Scientist: How does a nanobody grip a surface that mixes opposite charges, polar amides and greasy side chains? The target is an adhesin from Photorhabdus, possibly just one domain of it.

Target: MDISIESSALTLETDGQLLDNQQGRILSEGATTVTSGQLDNTAGRLQSGGDMTVDTRGHWLANPRNTNPKGGQLLSGGHLTLRTGDINNTGGMIAADGKTTLTSTALNNTQGLDRLNGDTGAWAA

Starting nanobody: DVQLQASGGGSVQAGGSLRLSCVASQNVSDFPILGWYRQVPGSQRERVALIINDLPKYAGSVEGRFTISRDNAKNSIYLQMNNLKPEDSAVYYCRAIARGVYWGQGTQVTVSS

Structure prediction before any mutation:
């Protein structure tokens, strides 16, 4: 899905289904809340000007590079809270201006090209 | 690694203006998050303004008075500060986020009544 949204705040719920933002853009000037099943942000841009919360309900989050030079971008202008299953961030960018809290089952951050800003939450086994 | 050099601070009377500059050692277009923070002694640094790719955001206390901008050709980010108030007095730090979090050394802004 290729979405370009300009709003002061965004709430996006897929009722437990795949959120497909491959090579897409989901942009908010304010806070963003995403509740989904699997979240595929491969080479996509998911960005908020304010706090961002993403809950994939235990399903995977993909934020890797493919053909896009910048890879997946998951960016928050405030705090970033991710509650997910496995995260694939190979060649991707997950960053926040504020605190980052991750609760996930595993994180693949191959390439060492990505940086998380702020506190990293506990890894759930 | 990335070096950030902040400048442009100084003393000004309330109602005045200053423009802060921050020059990066690498291309600023490669940083998804760029910003300005400020700190008074004894307090934590507080966010003043930031740019997320092309989207600027401001603290409520400075909105309408301050403008953050980026000049990729000069490898710089700027903070134009208008209608300055005594409560704006602080050390101002530029910040860049990419593979790491990088801070400038700070520049002092002093606003007198």
């Amino acid at each position: 899905m290729d979405i370009s949204i300009e709003s002061s705040a965004l709430t996006l719920e897929t009722d437990g289904q795949l959120l497909d933002n491959q090579q897409g853009r989901i942009l908010s000037e304010g806070a963003t809340t995403v509740t989904s099943g699997q979240l595929d942000n491969t080479a996509g841009r998911l960005q908020s000007g304010g706090d961002m919360t993403v809950d994939t309900r235990g399903h995977w989050l993909a934020n890797p590079r493919n053909t896009n030079p910048k890879g997946g971008q998951l960016l928050s202008g405030g705090h970033l809270t991710l509650r997910t299953g496995d995260i694939n961030n190979t060649g991707g960018m997950i960053a926040a201006d504020g605190k980052t809290t991750l609760t996930s089952t595993a994180l693949n951050n191959t390439q060492g090209l990505d940086r998380l800003n702020g506190d990293t939450g506990a890894w759930a086994a | 690694d990335v070096q950030l050099q902040a400048s442009g601070g100084g003393s000004v009377q309330a109602g005045g203006s200053l423009r802060l500059s921050c020059v990066a050692s690498q291309n600023v277009s490669d940083f998804p998050i760029l910003g300005w923070y400020r700190q008074v002694p004894g307090s934590q640094r507080e966010r003043v303004a930031l740019i997320i790719n092309d989207l600027p955001k401001y603290a409520g206390s400075v909105e309408g008075r301050f403008t953050i901008s980026r000049d990729n050709a000069k490898n710089s980010i700027y903070l134009q500060m208008n209608n300055l108030k005594p409560e704006d007095s602080a050390v101002y730090y530029c910040r860049a986020i990419a593979r790491g979090v990088y801070w400038g050394q700070g520049t002092q802004v002093t606003v007198s009544s």

Colleague: It has to pair the charges and cover the hydrocarbon without stranding polar groups. Every structure and outcome here is a model's prediction, untested by experiment. Numbering runs sequentially along each chain, not by an antibody scheme.

Initially, the binder's Y37, R47 and R95 converge on target D97. Its CDR1 residues P32 and I33 cover a hydrophobic patch including target L75, M93 and A95, while CDR2 lies across target E29, R45 and Q47.

Scientist: Take that as the working design, against which each binder mutant is compared. Does I33L with N53D favour binding or disfavour it?

Colleague: Disfavours it, in the prediction. In CDR1, L33 still covers target A95 and A96 but loses D97. In CDR2, D53 forms a salt bridge with target R45 but gives up the asparagine's hydrogen bonds to Q47 and Q73. Either loss could outweigh the new charge pair.

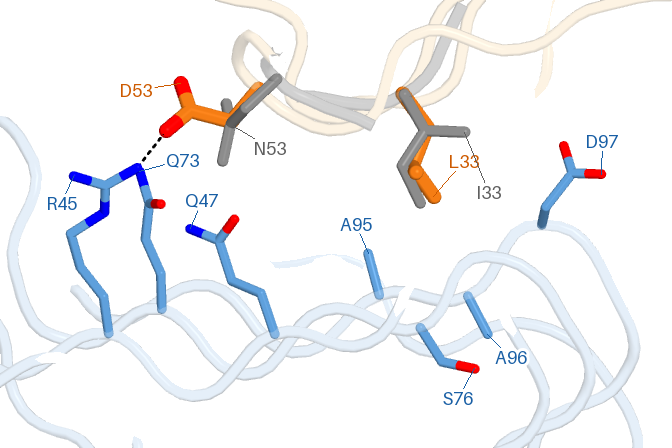
I33L and N53D near target R45, Q47, A95 and D97, with old side chains gray, new ones orange and target residues blue. Each close-up shows one of several predicted models, with close polar atoms joined by dashes; the description keeps to bonds found in a majority of the models.

Scientist: Describe the consequence of S29N with R95Y.

Colleague: A steep predicted decline. The mutant cannot be placed reliably on the target. S29 only grazed target K70, whereas R95, in CDR3, had a salt bridge and backbone hydrogen bond to target D97, plus a hydrogen bond to N117. Losing arginine is the likelier cause, though it isn't isolated.

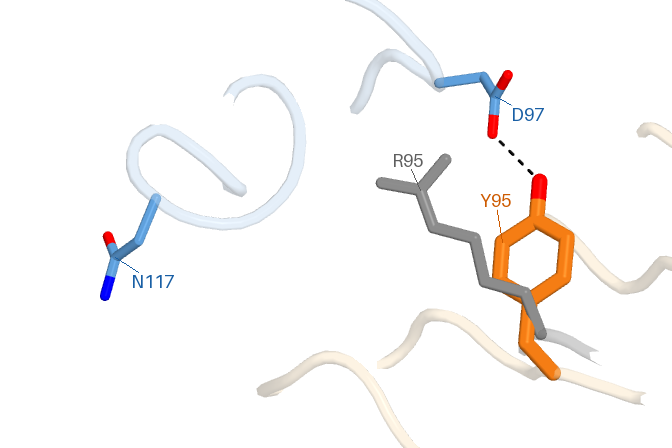
R95Y beside target D97 and N117.

Scientist: Does the mutant with D54E and R99Y bind less or more avidly?

Colleague: More avidly, the model predicts, so it becomes the working design. Glutamate's extra methylene turns a glancing contact with target R45 into a salt bridge. In CDR3, Y99 rests against target R115, which the arginine hardly met, perhaps because like charges repel. Either mutation could supply the gain.

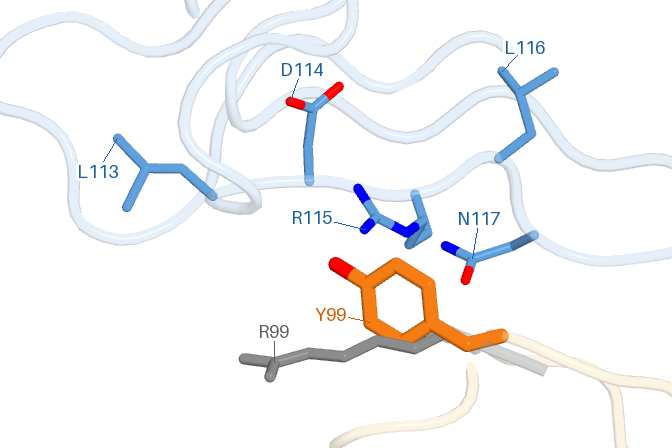
R99Y with target L113, R115 and their neighbours.

Scientist: What do L55F, R95S and Y99F do to affinity?

Colleague: Lower it sharply, by prediction. The binder shifts: F55 meets target E29, and F99 leaves target R115 for R65, K70 and G91. Short, neutral S95 has no lasting contact, and the binder's I33 also slips off target A95 and D97. The new aromatic contacts apparently cannot compensate.

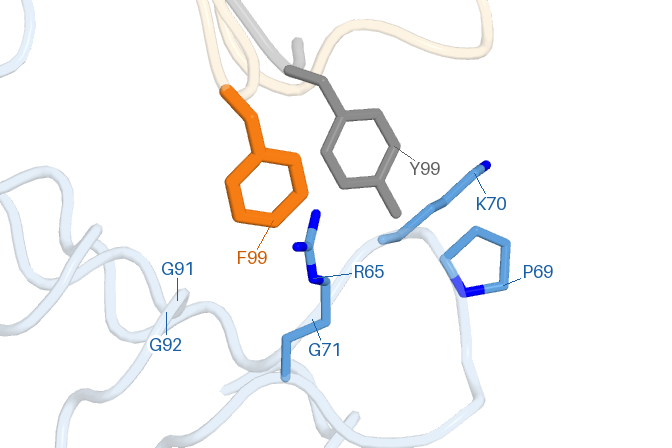
Y99F near target R65, K70 and G91, with the old binder laid onto the new pose.

Scientist: Tell me whether I33M, I52L and P56K together gain or lose affinity.

Colleague: They gain predicted affinity, and all are carried into the working design. M33 keeps target A95, A96 and D97. L52 keeps target Q47 and L75, though not the backbone hydrogen bond to Q47. Position 56 has no stable contact before or after. The pose adjusts, bringing the binder's L55 against target E29, and Y99 now lies on target M93 and L113. Flexible methionine may fit better, but the contacts don't clearly explain the gain.

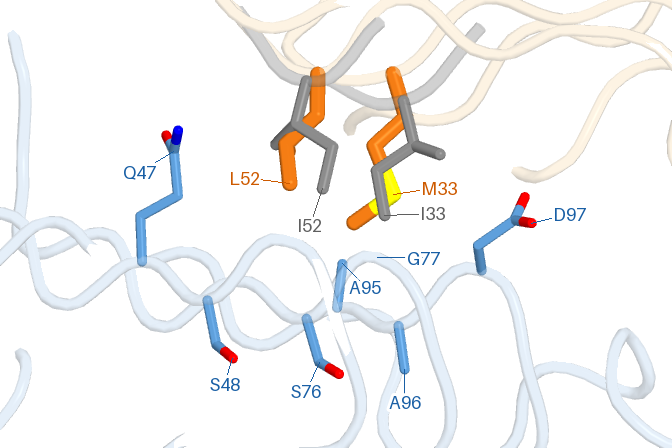
I52L and I33M among target Q47, G77, A95, A96 and D97.

Scientist: Do L52R and Y99W favour binding?

Colleague: They strongly disfavour it in the model, which finds no dependable binding arrangement. Arginine would put a charge against target L75, and tryptophan needs more room than tyrosine beside target M93 and L113. Either might disrupt the fit.

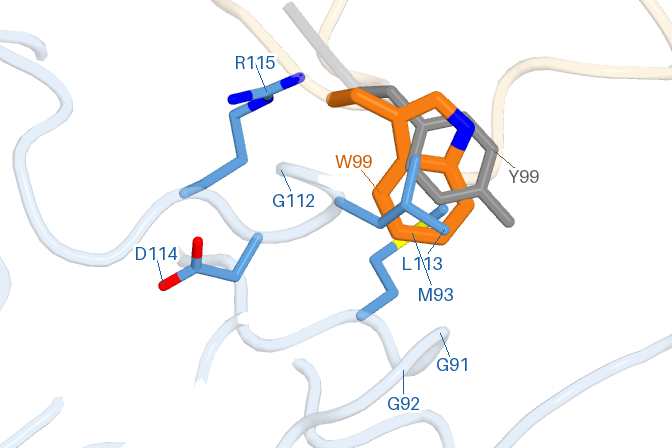
Y99W near target M93, L113 and R115, with the mutant laid onto the earlier design's pose.

Scientist: Sum up D30R, E54D and L55Y.

Colleague: Decline, as predicted. R30 loses the aspartate's faint contact with target K70. D54 keeps the salt bridge to target R45, while Y55 adds a hydrogen bond to target E29's backbone and touches G49. The pose shifts, and these seemingly useful contacts don't explain the drop.

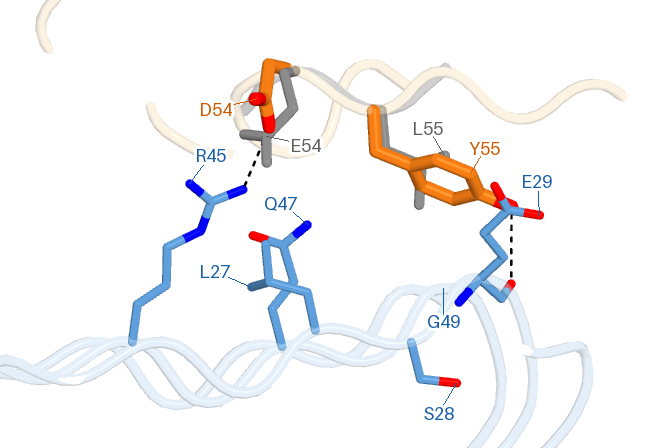
L55Y and E54D near target E29, R45, Q47 and G49.

Scientist: With L50N, N53L and G100W, is binding less or more avid?

Colleague: Far less avid, the model suggests, with no trustworthy pose. L50 covered target G77 and D97, and N53 hydrogen-bonded to target Q47. Swapping their polar and greasy characters plausibly spoils both fits. Tryptophan also adds bulk where G100 only skimmed target R115.

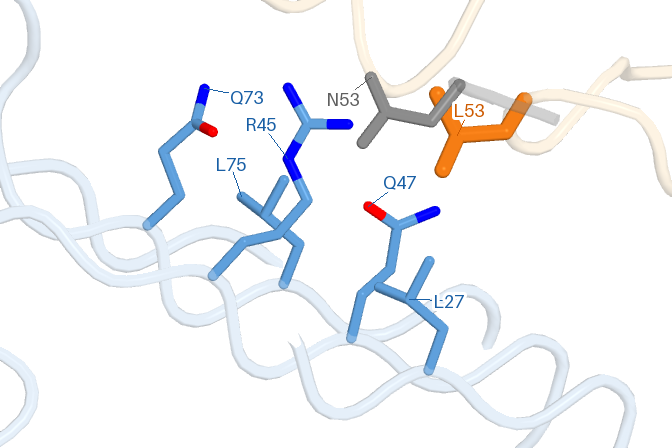
N53L beside target R45, Q47, Q73 and L75.

Scientist: What do M33L and Y99I do to affinity?

Colleague: Lower it, computationally. L33 holds target A95 and A96 but lets go of D97. I99 keeps target L113 but loses M93. Both branched side chains seem to cover less than their predecessors, so hydrophobicity alone may not suffice.

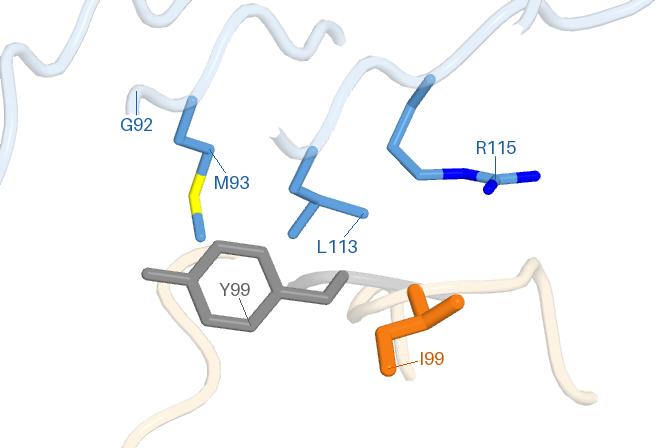
Y99I near target M93, L113 and R115.

Scientist: Does the mutant with M33L, L50R and A98Y gain or lose affinity?

Colleague: It loses predicted affinity. R50 adds a salt bridge to target D97 and hydrogen bonds to the backbone of G49 and G77. But the binder moves, L33 leaves target A95 and A96, and Y98 lacks alanine's backbone hydrogen bond to target R115. The binder's R95 also loses its hold on target D97's backbone. The added bonds may simply displace existing ones.

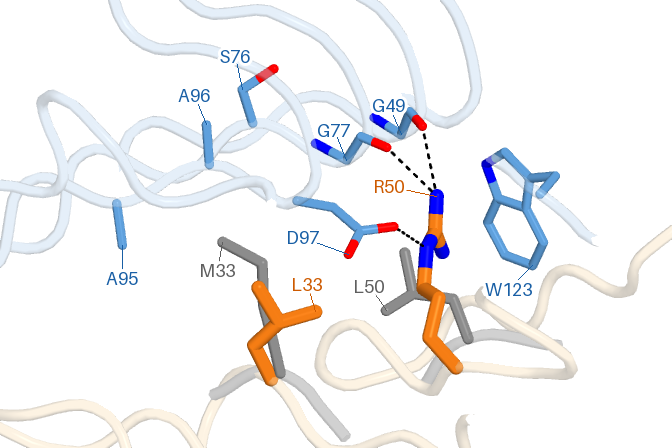
L50R and M33L around target G49, G77, A95 and D97.

Scientist: Is binding favoured or disfavoured by K57E, I97Y and Y99E?

Colleague: Heavily disfavoured, in the prediction. The binder's Y97 turns marginal contacts into a hydrogen bond with target D97 and contact with R115. However, E57 loses lysine's hydrogen bond to target E29's backbone and brings a like charge nearby. E99 abandons target M93 and scarcely reaches L113. Both glutamates look ill suited to their surroundings.

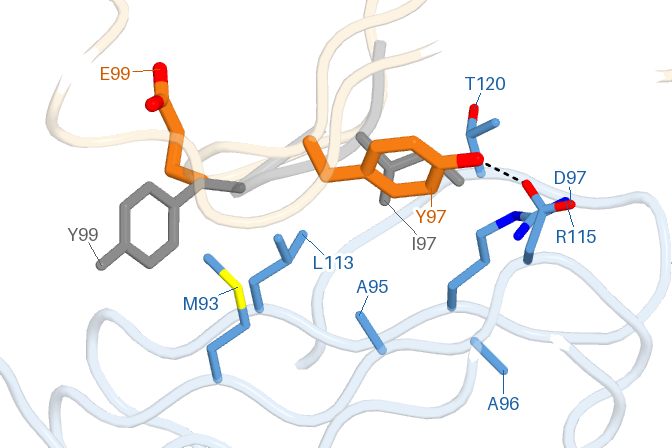
I97Y and Y99E near target M93, D97, L113 and R115.

Scientist: What follows from M33I, L52I and R95Y?

Colleague: Decline, the model says. I52 regains the backbone hydrogen bond to target Q47 and touches G77, while I33 loses target D97. Y95 hydrogen-bonds to target D97 but cannot form a salt bridge. So tyrosine can be accommodated here, though probably as a weaker partner; the accompanying reversions cloud its cost.

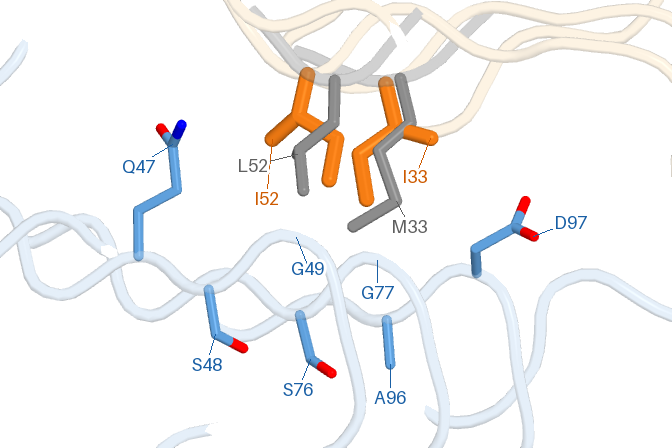
L52I and M33I near target Q47, G77, A96 and D97.

Scientist: Do L52Y and N53E make binding less or more avid?

Colleague: Much less avid, by prediction, and no convincing complex emerges. Tyrosine may be too bulky for leucine's place against target Q47 and L75. Glutamate, meanwhile, lacks the amide with which N53 could both donate and accept hydrogen bonds beside target Q47.

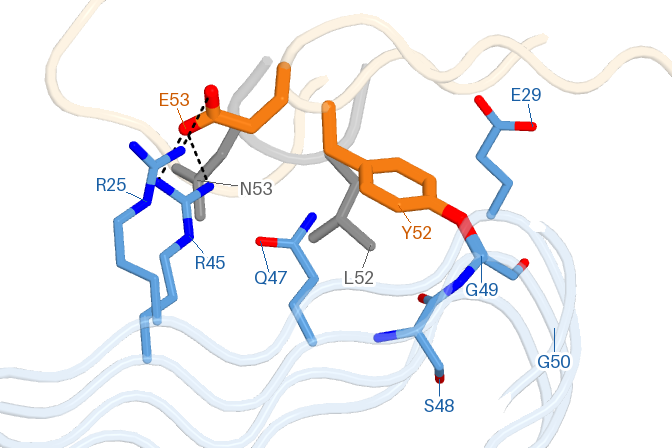
L52Y and N53E near target E29, R45, Q47 and G49.

Scientist: What happens to affinity with E54V and R95L?

Colleague: Predicted affinity falls steeply, and the binder's position becomes uncertain. E54 paired with target R45, and R95 with target D97. Hydrocarbon side chains can replace neither salt bridge, which plausibly removes anchors on both sides of the site.

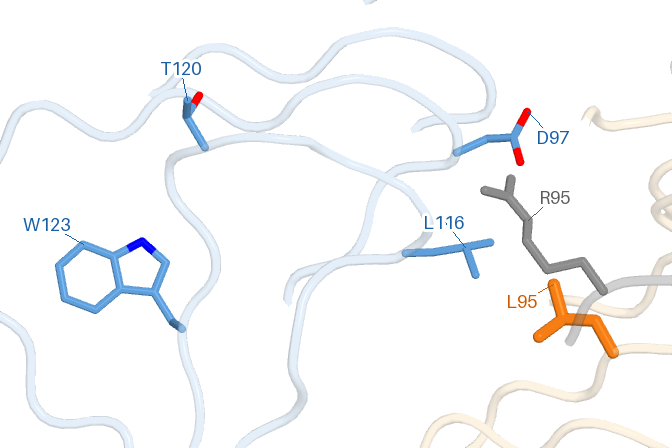
R95L near target D97, L116, T120 and W123.

Scientist: Do L50M, E54V and Y99D gain or lose affinity?

Colleague: They lose a great deal, as modelled. M50 preserves leucine's contacts with target G77 and D97. V54 drops the salt bridge to target R45, and D99 leaves target M93 and only brushes L113. The pose shifts, and the binder's R95 loses its backbone hydrogen bond to target D97. Positions 54 and 99 are the likelier culprits.

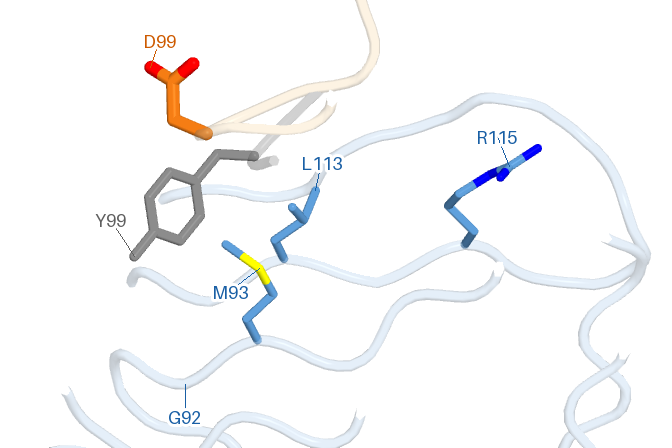
Y99D near target M93, L113 and R115.

Scientist: Do D30Y, E54N and Y99K favour binding or disfavour it?

Colleague: The prediction disfavours them. Y30 makes fuller contact with target K70, but neutral N54 loses target R45. K99 still lies along target L113, presumably through its methylenes, yet misses M93. The binder's R95 again loses its bond to target D97's backbone.

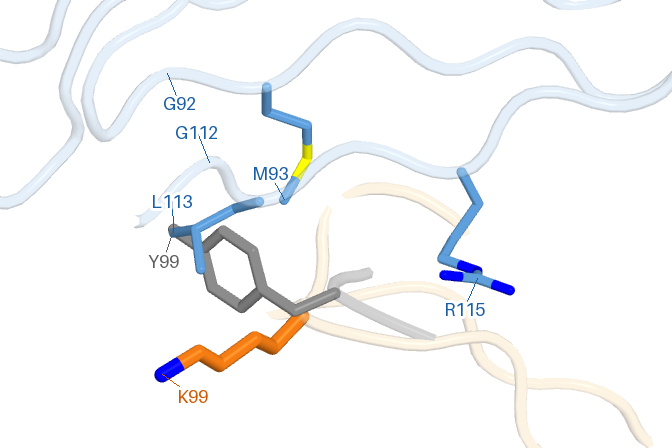
Y99K beside target M93, L113 and R115.

Scientist: Describe the consequence of P32I with L52N briefly.

Colleague: A large predicted decline, with no reliable placement. P32 covered target L75 and M93, and L52 covered target Q47 and L75. Removing proline may loosen CDR1, while asparagine offers a polar amide where leucine offered hydrocarbon.

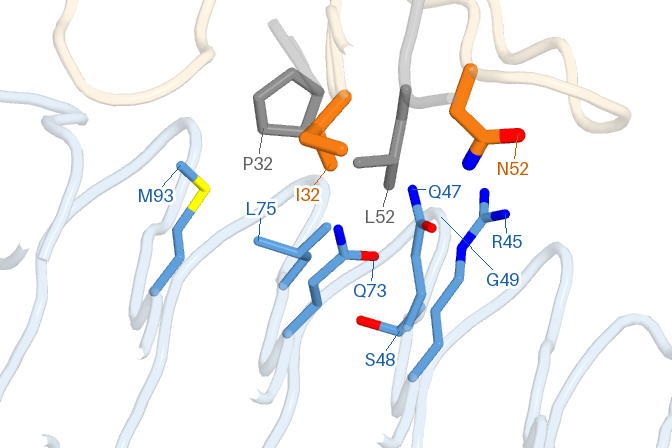
L52N and P32I around target Q47, L75 and M93.

Scientist: Does the mutant with D30R, P32I and L55M bind less or more avidly?

Colleague: Less avidly, in the model. R30 makes no lasting contact, and its charge may be unwelcome near target K70. I32 keeps target L75 and M93, and M55 adds target G49 to E29, so the contacts say little about the drop. Since I32 is compatible with a pose here, L52N looks the more disruptive part of the previous pair.

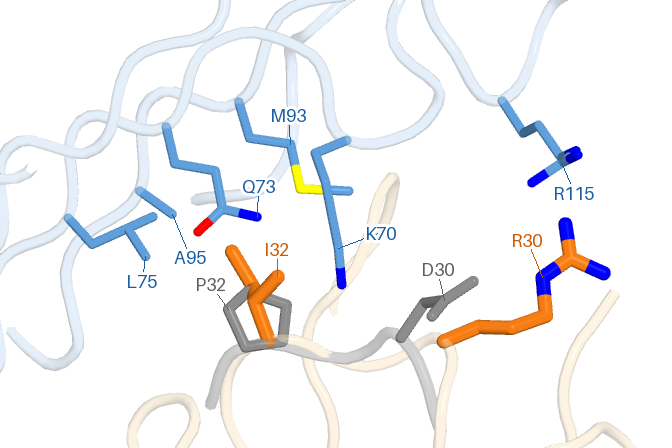
P32I and D30R near target K70, L75 and M93.

Scientist: What do L52F and L55I do to affinity?

Colleague: Lower it greatly, the model predicts. I55 keeps target E29. F52 hydrogen-bonds through its backbone to target Q47 and spreads onto S48, G49, S76 and G77. But the binder's M33 loses target A95, and L50 loses target G77. The ring may wedge its neighbours away, so broader contact at one position need not improve the whole.

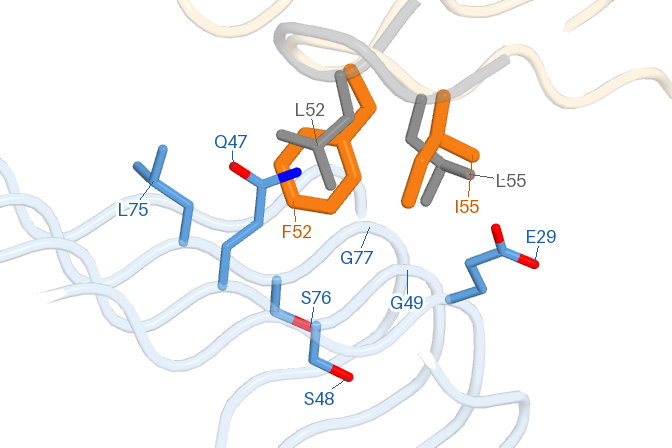
L52F and L55I along target E29, Q47, G49, L75 and G77.

Scientist: Which design comes out best overall?

Colleague: The one carrying I33M, I52L, D54E, P56K and R99Y. It is predicted to bind far better than the starting nanobody, with moderate confidence in its interface.

Final design: DVQLQASGGGSVQAGGSLRLSCVASQNVSDFPMLGWYRQVPGSQRERVALILNELKKYAGSVEGRFTISRDNAKNSIYLQMNNLKPEDSAVYYCRAIAYGVYWGQGTQVTVSS

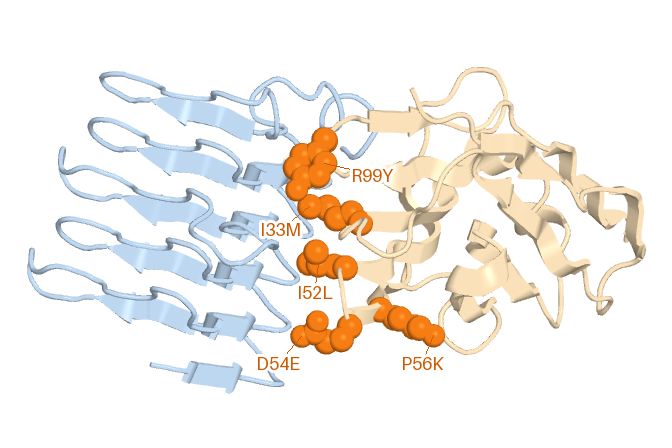
The final complex, with the target pale blue, the binder pale orange and side chains that differ from the start as orange spheres.

Scientist: So what does this target want from a binder?

Colleague: The mutations came in groups, so individual preferences are inferences. The predictions favour surrounding target D97 with the binder's Y37, R47 and R95, and giving target R45 an acidic partner at binder position 54, glutamate in the best design. They also favour N53's neutral amide beside target Q47, and K57 reaching the backbone of target E29.

Between these polar anchors, they favour close-fitting nonpolar side chains: P32 on target L75 and M93, M33 across target A95 to D97, L50 on target G77, and a mid-sized aliphatic residue such as L52 on target Q47 and L75. At binder position 99, tyrosine spans target M93 and L113.

They argue against removing the charge at binder positions 54 or 95, putting aromatic or polar side chains at 52, using leucine at 33, or placing an acid at 99. Above all, they disfavour adding local contacts at the expense of the fit around them.